Researcher: What is the target, and where does the binder sit?

Modeller: It is a LysR family transcriptional regulator from Paenibacillus, possibly just one domain. The binder, a nanobody, is modelled against a mostly helical surface.

Researcher: Here are the sequences, numbered sequentially along each chain, without an antibody scheme.

Target: MGDIRFGMNKAQIELIVRISEEGSFSKAGGKLNMTQPAVSRAVAAIETELNTVLILRNRKNKLVFTELGELILISFRNILSEFTKIEEFVAAKR

Starting nanobody: QVQLVETGGGLVQPGGSLRLSCTASGFTISKYIMTWYRQAPGKQRELVAVITSKSGLTNYTDSVRGRFTISRDNTKNMVYLQMNSLKPEDTAVYYCNVNRRSSWGQGTQVTVSS

Folding the sequences together gives this model.
């Protein structure tokens, strides 16, 4: 079996995208009602599921996305955009 | 002095094509992730395309996938965005950026209108 299948949900994707917007685990956690340890565990779980590292800290201790993380981040934003379209279709009925 | 200068924008009809160029000076792009962003009037700046440094892998926001192609020429220290099948909603100022830095150049205006 050559396929890779991911067991991820919308909330996990939202977390990664929010971290990219806020620049910190603590701020992203605040926006999602999660403690920083819970955010850290959730990120680790996502990285395990994807079998890759998405987020590092640079020499100035700032969060940076890896090269693969930047590719995946665009895809995550696209997925969230599709969820928004579905919600809009349901709400509009037109 | 590190500079990114975007060129190639202009006025084009729907369905048309443009090729944007990004000339880097003061550093070599070869080891850096390069991105294109765009900002339409009254909207937030949005990611359009990314190209990695080592493998040259690319990704795109869905609204441009299949129509736009990001590429790089490390020997010329340039990044490109080929834009085909242009639509009015592609109207924006386009910016290139290195490793998603917070400092931005002037950008190049793309206007898609009949």
């Amino acid at each position: 079996m050559g396929d890779i299948r991911f067991g991820m949900n919308k909330a996990q994707i939202e977390l990664i995208v929010r971290i990219s917007e806020e620049g910190s685990f603590s701020k992203a956690g605040g926006k999602l009602n999660m403690t920083q340890p819970a955010v850290s565990r959730a990120v680790a779980a996502i990285e395990t599921e994807l079998n890759t590292v998405l987020i590092l800290r640079n020499r100035k201790n700032k969060l940076v996305f890896t090269e693969l993380g930047e590719l995946i981040l665009i895809s995550f934003r696209n997925i969230l955009s599709e969820f928004t379209k579905i919600e809009e279709f349901v709400a509009a009925k037109r | 002095q590190v500079q990114l200068v975007e060129t190639g924008g202009g006025l084009v009809q729907p369905g048309g094509s443009l090729r944007l160029s990004c000339t880097a000076s003061g550093f070599t792009i070869s080891k850096y992730i390069m991105t294109w962003y765009r900002q339409a009037p009254g909207k937030q700046r949005e990611l359009v395309a990314v190209i990695t440094s080592k493998s040259g892998l690319t990704n795109y926001t869905d609204s441009v996938r299949g129509r736009f192609t990001i590429s790089r020429d490390n020997t010329k220290n340039m990044v490109y965005l080929q834009m085909n099948s242009l639509k009015p909603e592609d109207t924006a100022v386009y910016y290139c950026n290195v490793n998603r830095r917070s400092s931005w150049g002037q950008g190049t205006q793309v206007t898609v209108s009949s």

What kind of evidence do we have?

Modeller: Every structure and outcome is a computed view of the interface, with nothing measured at the bench. Each trial edits the incumbent, the best design so far, and is compared with it.

Researcher: What does Arg100Trp do in the nanobody's CDR3?

Modeller: It is predicted to weaken binding. Arg100 packs against the target's Glu70 and forms a salt bridge with it. The variant has no reliable pose, but tryptophan is neutral, so losing that charge pairing is a likely cause.

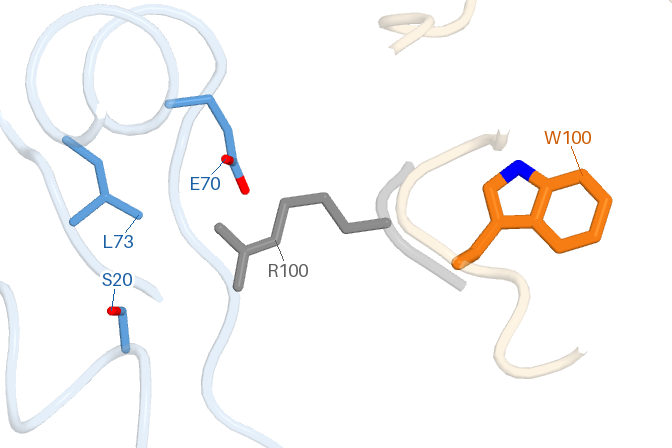
Arg100Trp overlaid on the incumbent's pose near Ser20, Glu70 and Leu73, with the old side chain gray, the new one orange and target residues blue. Dashes in these pictures mark polar contacts in a single prediction; only those that persist from model to model count as bonds in the text.

Researcher: And Asn59Tyr, in CDR2?

Modeller: That is a predicted loss. Asn59 hydrogen-bonds to the target's Ser75 and Leu71 backbone while resting against Leu71 and Ile74. The variant's placement is uncertain; a large ring probably cannot reproduce the small amide's bonds.

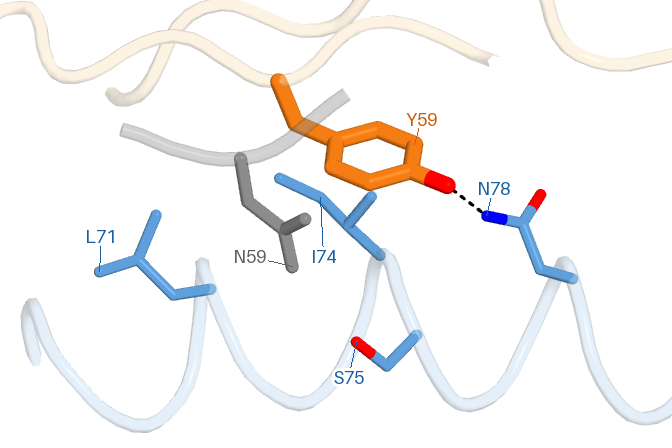
Asn59Tyr with the target's Leu71, Ile74, Ser75 and Asn78.

Researcher: How about Ser53Gln in CDR2, with Arg100Phe?

Modeller: The pair comes out behind in the prediction, with no dependable pose. Ser53 hydrogen-bonds to the target's Glu67 through both backbone and side chain. Phenylalanine cannot keep the Glu70 salt bridge, though either edit could be responsible.

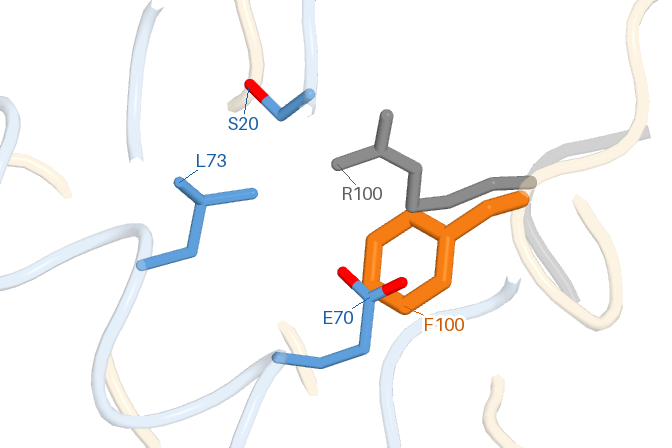
Arg100Phe overlaid on the incumbent's pose near the target's Ser20, Glu70 and Leu73.

Researcher: What about Ser102Asp, in CDR3?

Modeller: Predicted binding is essentially unchanged. Neither residue makes lasting contact with the target, which probably explains why the added charge matters so little. The starting design remains the incumbent.

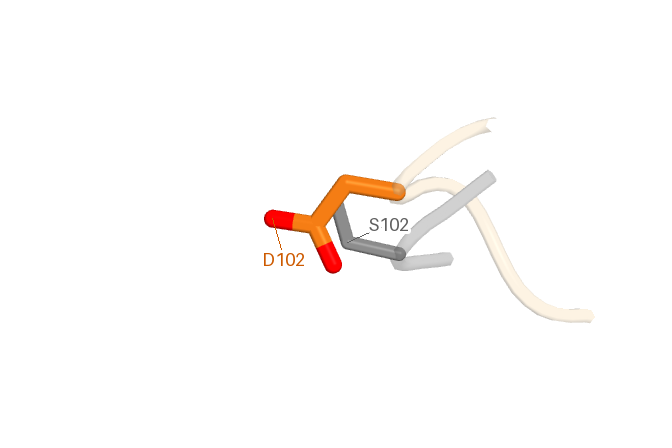
Ser102Asp, with no target residue close enough to draw.

Researcher: And Ser53Trp with Thr58Ser, both in CDR2?

Modeller: Together they are predicted to strengthen binding, and both carry forward. Trp53 keeps the hydrogen bonds to Glu67 and adds packing against it, while position 58 only grazes the target's Leu71 either way. The binder also gains hydrogen bonds from its Ser55 backbone to Glu67 and from Arg100 to the target's Ser20 backbone. Fuller coverage of Glu67 may help, but neither edit is tested alone.

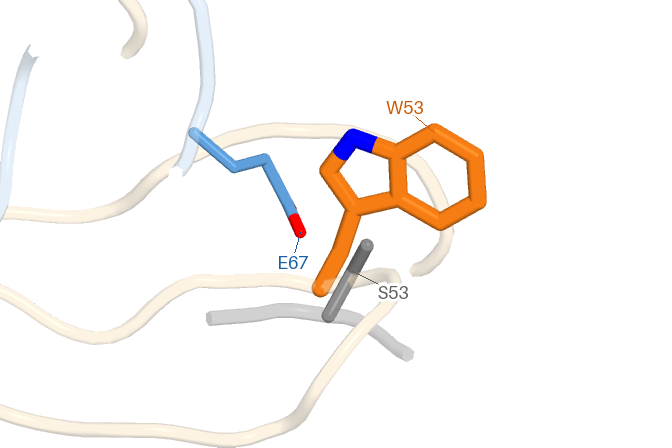
Ser53Trp with the target's Glu67.

Researcher: What happens with Asn59Ile?

Modeller: A large predicted loss, and no trustworthy pose. Isoleucine is close to asparagine in size but cannot form side-chain hydrogen bonds. That suggests this spot needs polar bonding, despite the hydrophobic Leu71 and Ile74 beside it.

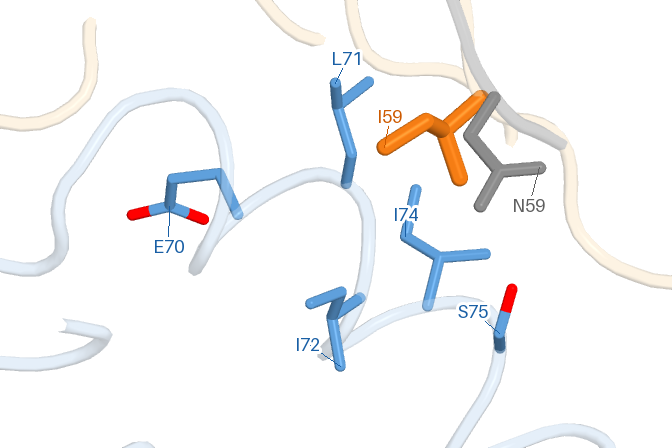
Asn59Ile overlaid on the incumbent's pose near the target's Leu71, Ile74 and Ser75.

Researcher: How do Ile33His in CDR1 and Asn99His in CDR3 fare?

Modeller: They come out ahead in the prediction and join the incumbent. Ile33 lies against both Glu67 and Glu70, whereas His33 keeps only Glu67. Asn99 has no stable contact, but His99 packs against Glu70 and hydrogen-bonds to it. Ser55 adds a side-chain bond to Glu67, while Trp53 loses its packing and side-chain bond there, and the binder's Val50 loses contact with Leu71. More polar partners plausibly suit these glutamates, though the two histidines' contributions cannot be separated.

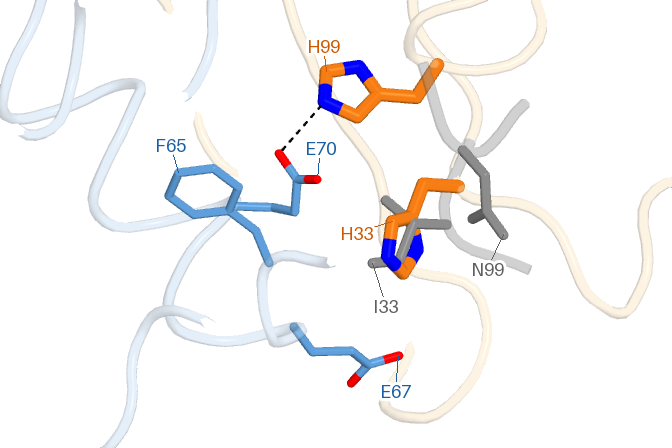
Ile33His and Asn99His with the target's Phe65, Glu67 and Glu70.

Researcher: And Thr52Tyr with Lys54His, in CDR2?

Modeller: These are predicted to weaken binding sharply. Thr52 nestles against Glu67 and Leu71, and the Lys54 backbone bonds to Glu67. Tyrosine might crowd that space, but with two edits and no settled pose, this is conjecture.

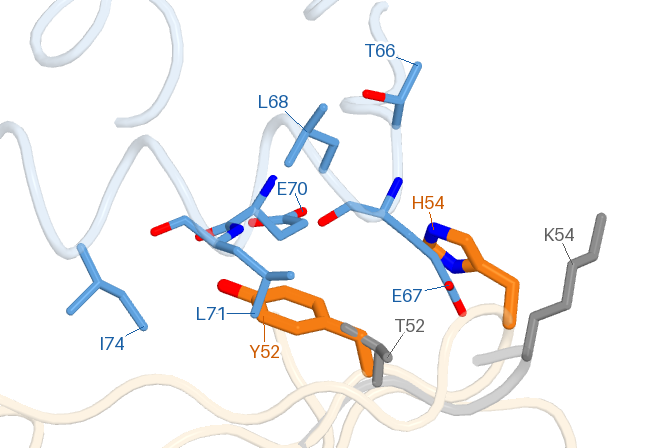
Thr52Tyr and Lys54His overlaid on the incumbent's pose near the target's Glu67, Glu70, Leu71 and Ile74.

Researcher: What does Val50Leu do in CDR2?

Modeller: It brings a large predicted gain and enters the incumbent. Both side chains pack against the target's Ile74, and leucine's longer reach may fit that hydrophobic surface better. Thr52 gains a hydrogen bond to Glu67, while Trp53 loses its backbone bond there and Asn59 stops packing on Leu71. These shifts alone do not explain so large an effect.

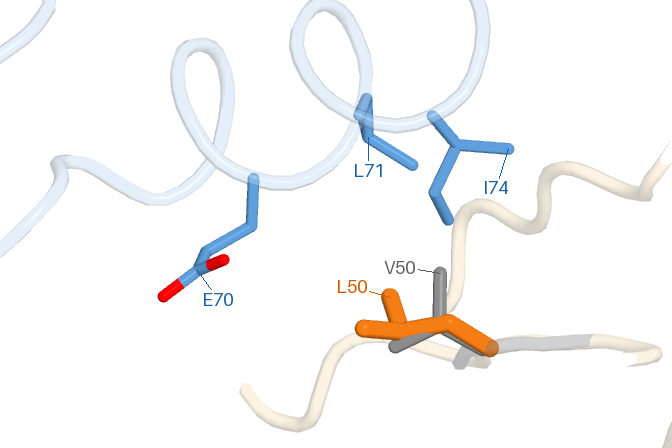
Val50Leu with the target's Glu70, Leu71 and Ile74.

Researcher: What about Asn59Trp?

Modeller: It falls far behind in the prediction. Trp59 lies against Leu71 and Ile74 but loses asparagine's bonds to Ser75 and the Leu71 backbone. The binder's His33 regains contact with Glu70, and Trp53 its backbone bond to Glu67. However, Leu50 leaves Ile74, Thr52 leaves Leu71, and the framework's Tyr60 loses its backbone bond to the target's Asn78. The ring seems to sacrifice polar bonds and displace its neighbours.

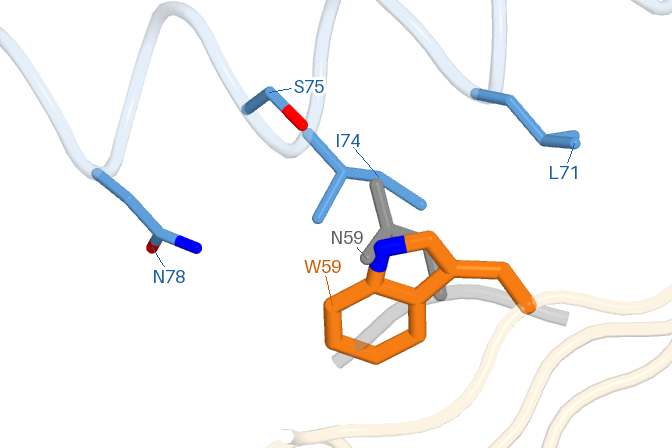
Asn59Trp with the target's Leu71, Ile74, Ser75 and Asn78.

Researcher: And Ser55Thr, in CDR2?

Modeller: The prediction is about level, so the incumbent keeps serine. Threonine also has a hydroxyl and preserves both hydrogen bonds to Glu67. A Trp53 backbone bond and Lys54 packing appear at that glutamate, without evident benefit.

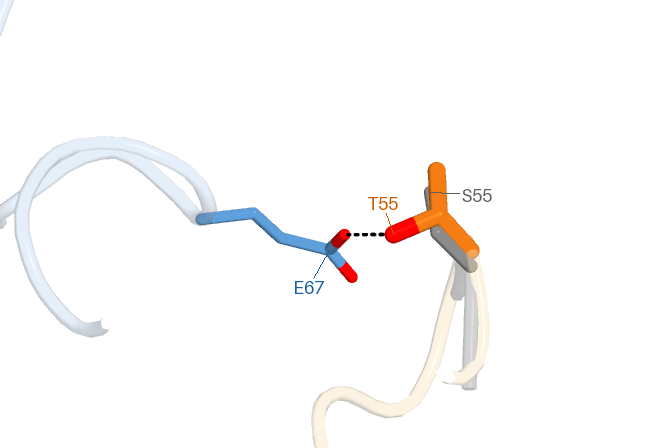
Ser55Thr with the target's Glu67.

Researcher: How about Leu50Arg with Arg100Gly?

Modeller: That combination is a heavy predicted loss, with no credible pose. It puts a charge where leucine meets Ile74 and removes the side chain that reaches Glu70 and Ser20. Either could be damaging.

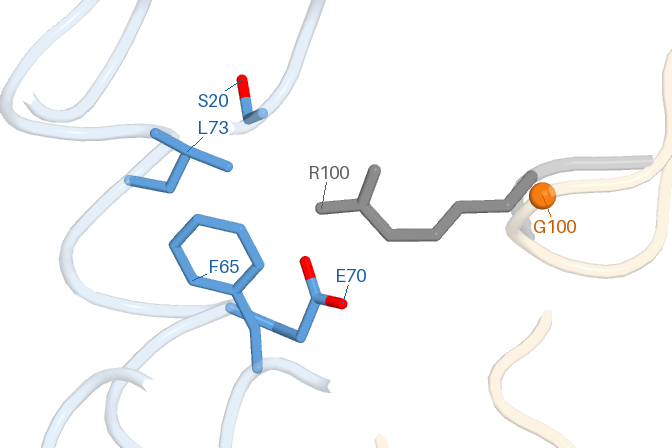
Arg100Gly overlaid on the incumbent's pose near the target's Ser20, Phe65, Glu70 and Leu73.

Researcher: What does Thr52Pro do?

Modeller: It is predicted to weaken binding greatly. Thr52 now hydrogen-bonds to Glu67 as well as packing against it and Leu71. The variant cannot be placed reliably, but proline lacks the hydroxyl and restricts the backbone, so it may distort CDR2.

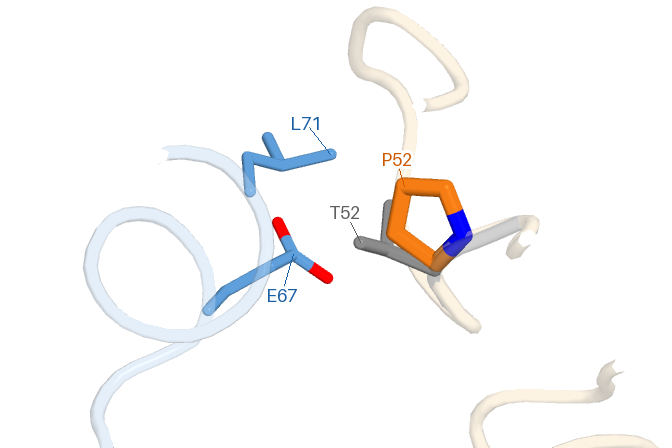
Thr52Pro overlaid on the incumbent's pose near the target's Glu67 and Leu71.

Researcher: And Lys54Arg?

Modeller: There is no appreciable predicted change, and lysine stays. Both residues bond to Glu67 through the backbone, which a swap between positive side chains can leave intact.

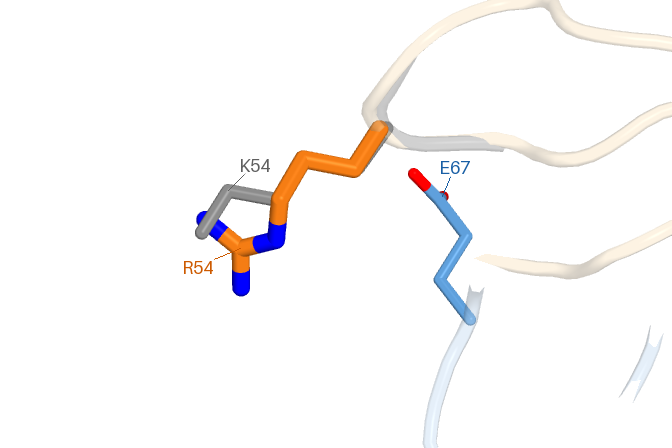
Lys54Arg with the target's Glu67.

Researcher: What if Lys54Arg comes with Arg100His?

Modeller: Then the design comes out behind in the prediction. Arg54 keeps the backbone bond. His100 hydrogen-bonds to Glu70 but loses the salt bridge and the Ser20 bond, and Thr52 loses its bond to Glu67. Since Lys54Arg alone makes little difference, position 100 is the likely cause, even though histidine relieves arginine's proximity to the target's positive Arg77.

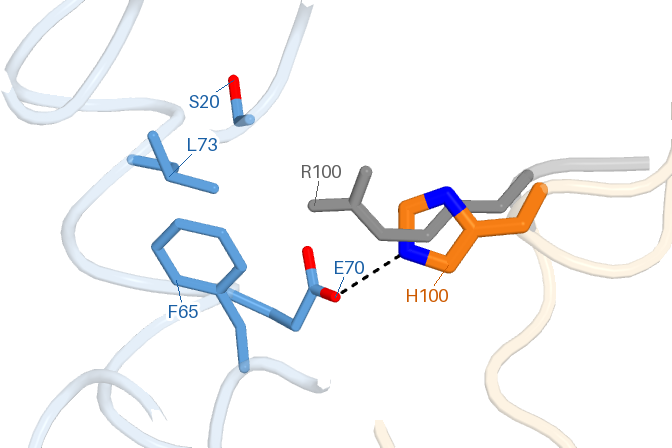
Arg100His with the target's Ser20, Phe65, Glu70 and Leu73.

Researcher: How does Leu50Phe fare?

Modeller: It gives a steep predicted loss. Phe50 touches Glu70 and Leu71 as well as Ile74, so the wider contact does not explain the result. The rigid ring may be too bulky where leucine fits.

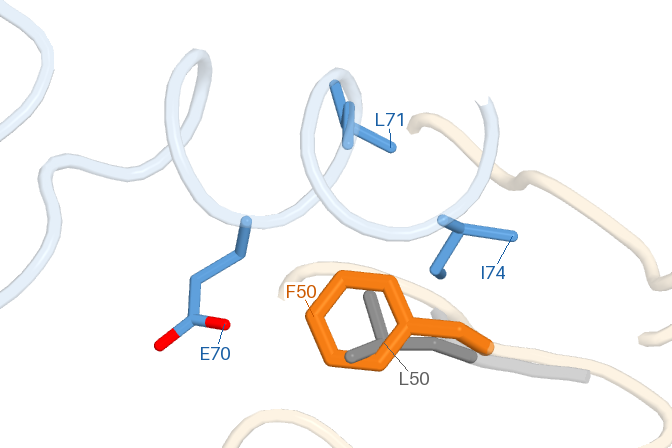
Leu50Phe with the target's Glu70, Leu71 and Ile74.

Researcher: And Thr52Ile with Arg100Tyr?

Modeller: The prediction puts them well behind. Ile52 keeps threonine's packing but not its bond to Glu67, and Lys54 and Ser55 lose their bonds there too. Tyr100 packs against and hydrogen-bonds to Glu70, without the salt bridge or Ser20 bond, while Leu50 picks up contact with Glu70. Packing apparently cannot replace the lost polar interactions, though the blame cannot be divided.

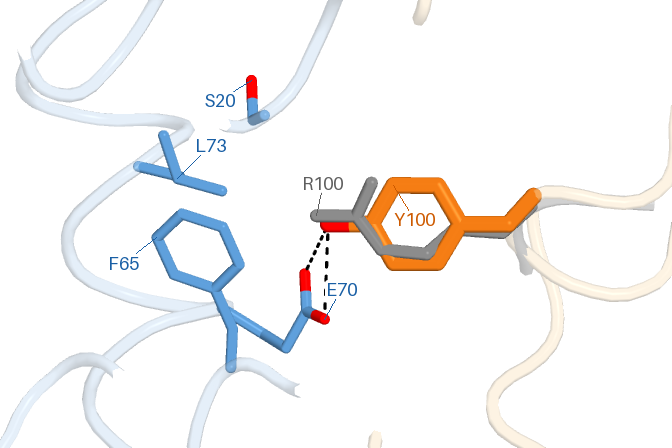
Arg100Tyr with the target's Ser20, Phe65, Glu70 and Leu73.

Researcher: What about Lys54Arg with Arg100Asn?

Modeller: This pair is predicted to weaken binding. Arg54 keeps its backbone bond and adds packing on Glu67, but Asn100 only brushes Glu70. Short and neutral, it replaces neither the salt bridge nor the Ser20 bond, which probably accounts for the loss.

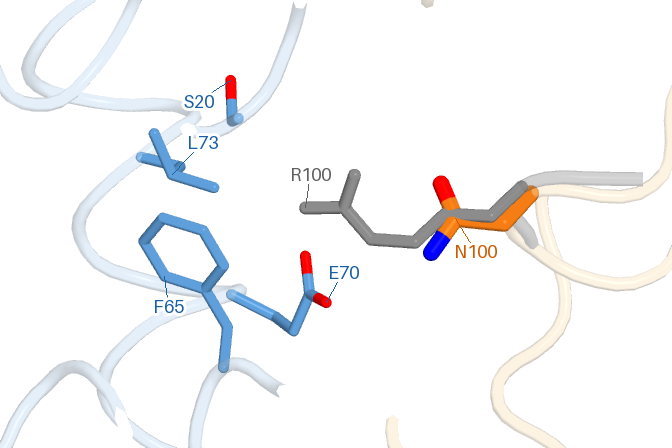
Arg100Asn with the target's Ser20, Phe65, Glu70 and Leu73.

Researcher: Which design is best overall?

Modeller: The one combining Ile33His, Val50Leu, Ser53Trp, Thr58Ser and Asn99His. It comes out far ahead of the start in the prediction, with a confidently modelled interface.

Its sequence: QVQLVETGGGLVQPGGSLRLSCTASGFTISKYHMTWYRQAPGKQRELVALITWKSGLSNYTDSVRGRFTISRDNTKNMVYLQMNSLKPEDTAVYYCNVHRRSSWGQGTQVTVSS

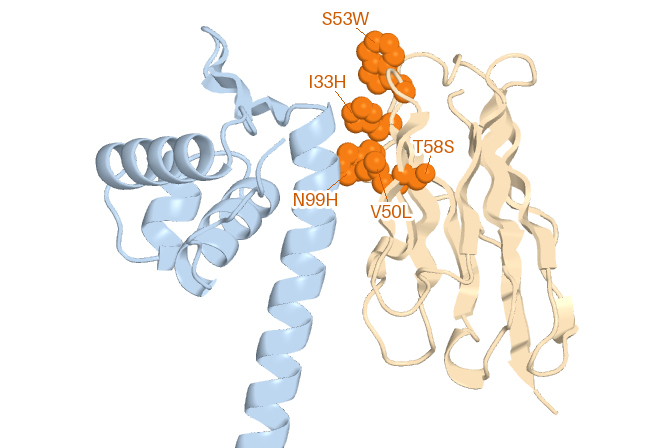
The whole final complex, with the target pale blue, the binder pale orange and side chains that differ from the start as orange spheres.

Researcher: So what does this target want from a binder?

Modeller: The predictions favor hydrogen-bond donors around two target glutamates. Glu67 takes bonds from the binder's Thr52, the Lys54 backbone and Ser55, where threonine also serves, with His33 packed alongside. Glu70 pairs with His99 and the long, positive Arg100, which also reaches Ser20.

Between the polar contacts, they favor moderate aliphatic side chains: the binder's Leu50 and framework Leu47 against the target's Ile74, and Leu57 against Leu71. The binder's position 59 suits a small amide that bonds to Ser75 and the Leu71 backbone. Its Tyr60 and Asp62 bond to the target's Asn78, though neither is edited, and Asp62 lies near the like-charged Glu82.

They disfavor aromatic or hydrophobic replacements for Asn59, phenylalanine at 50 and proline at 52. Every design that gives up Thr52 or Arg100 falls behind in the prediction, although most of those carry a second edit.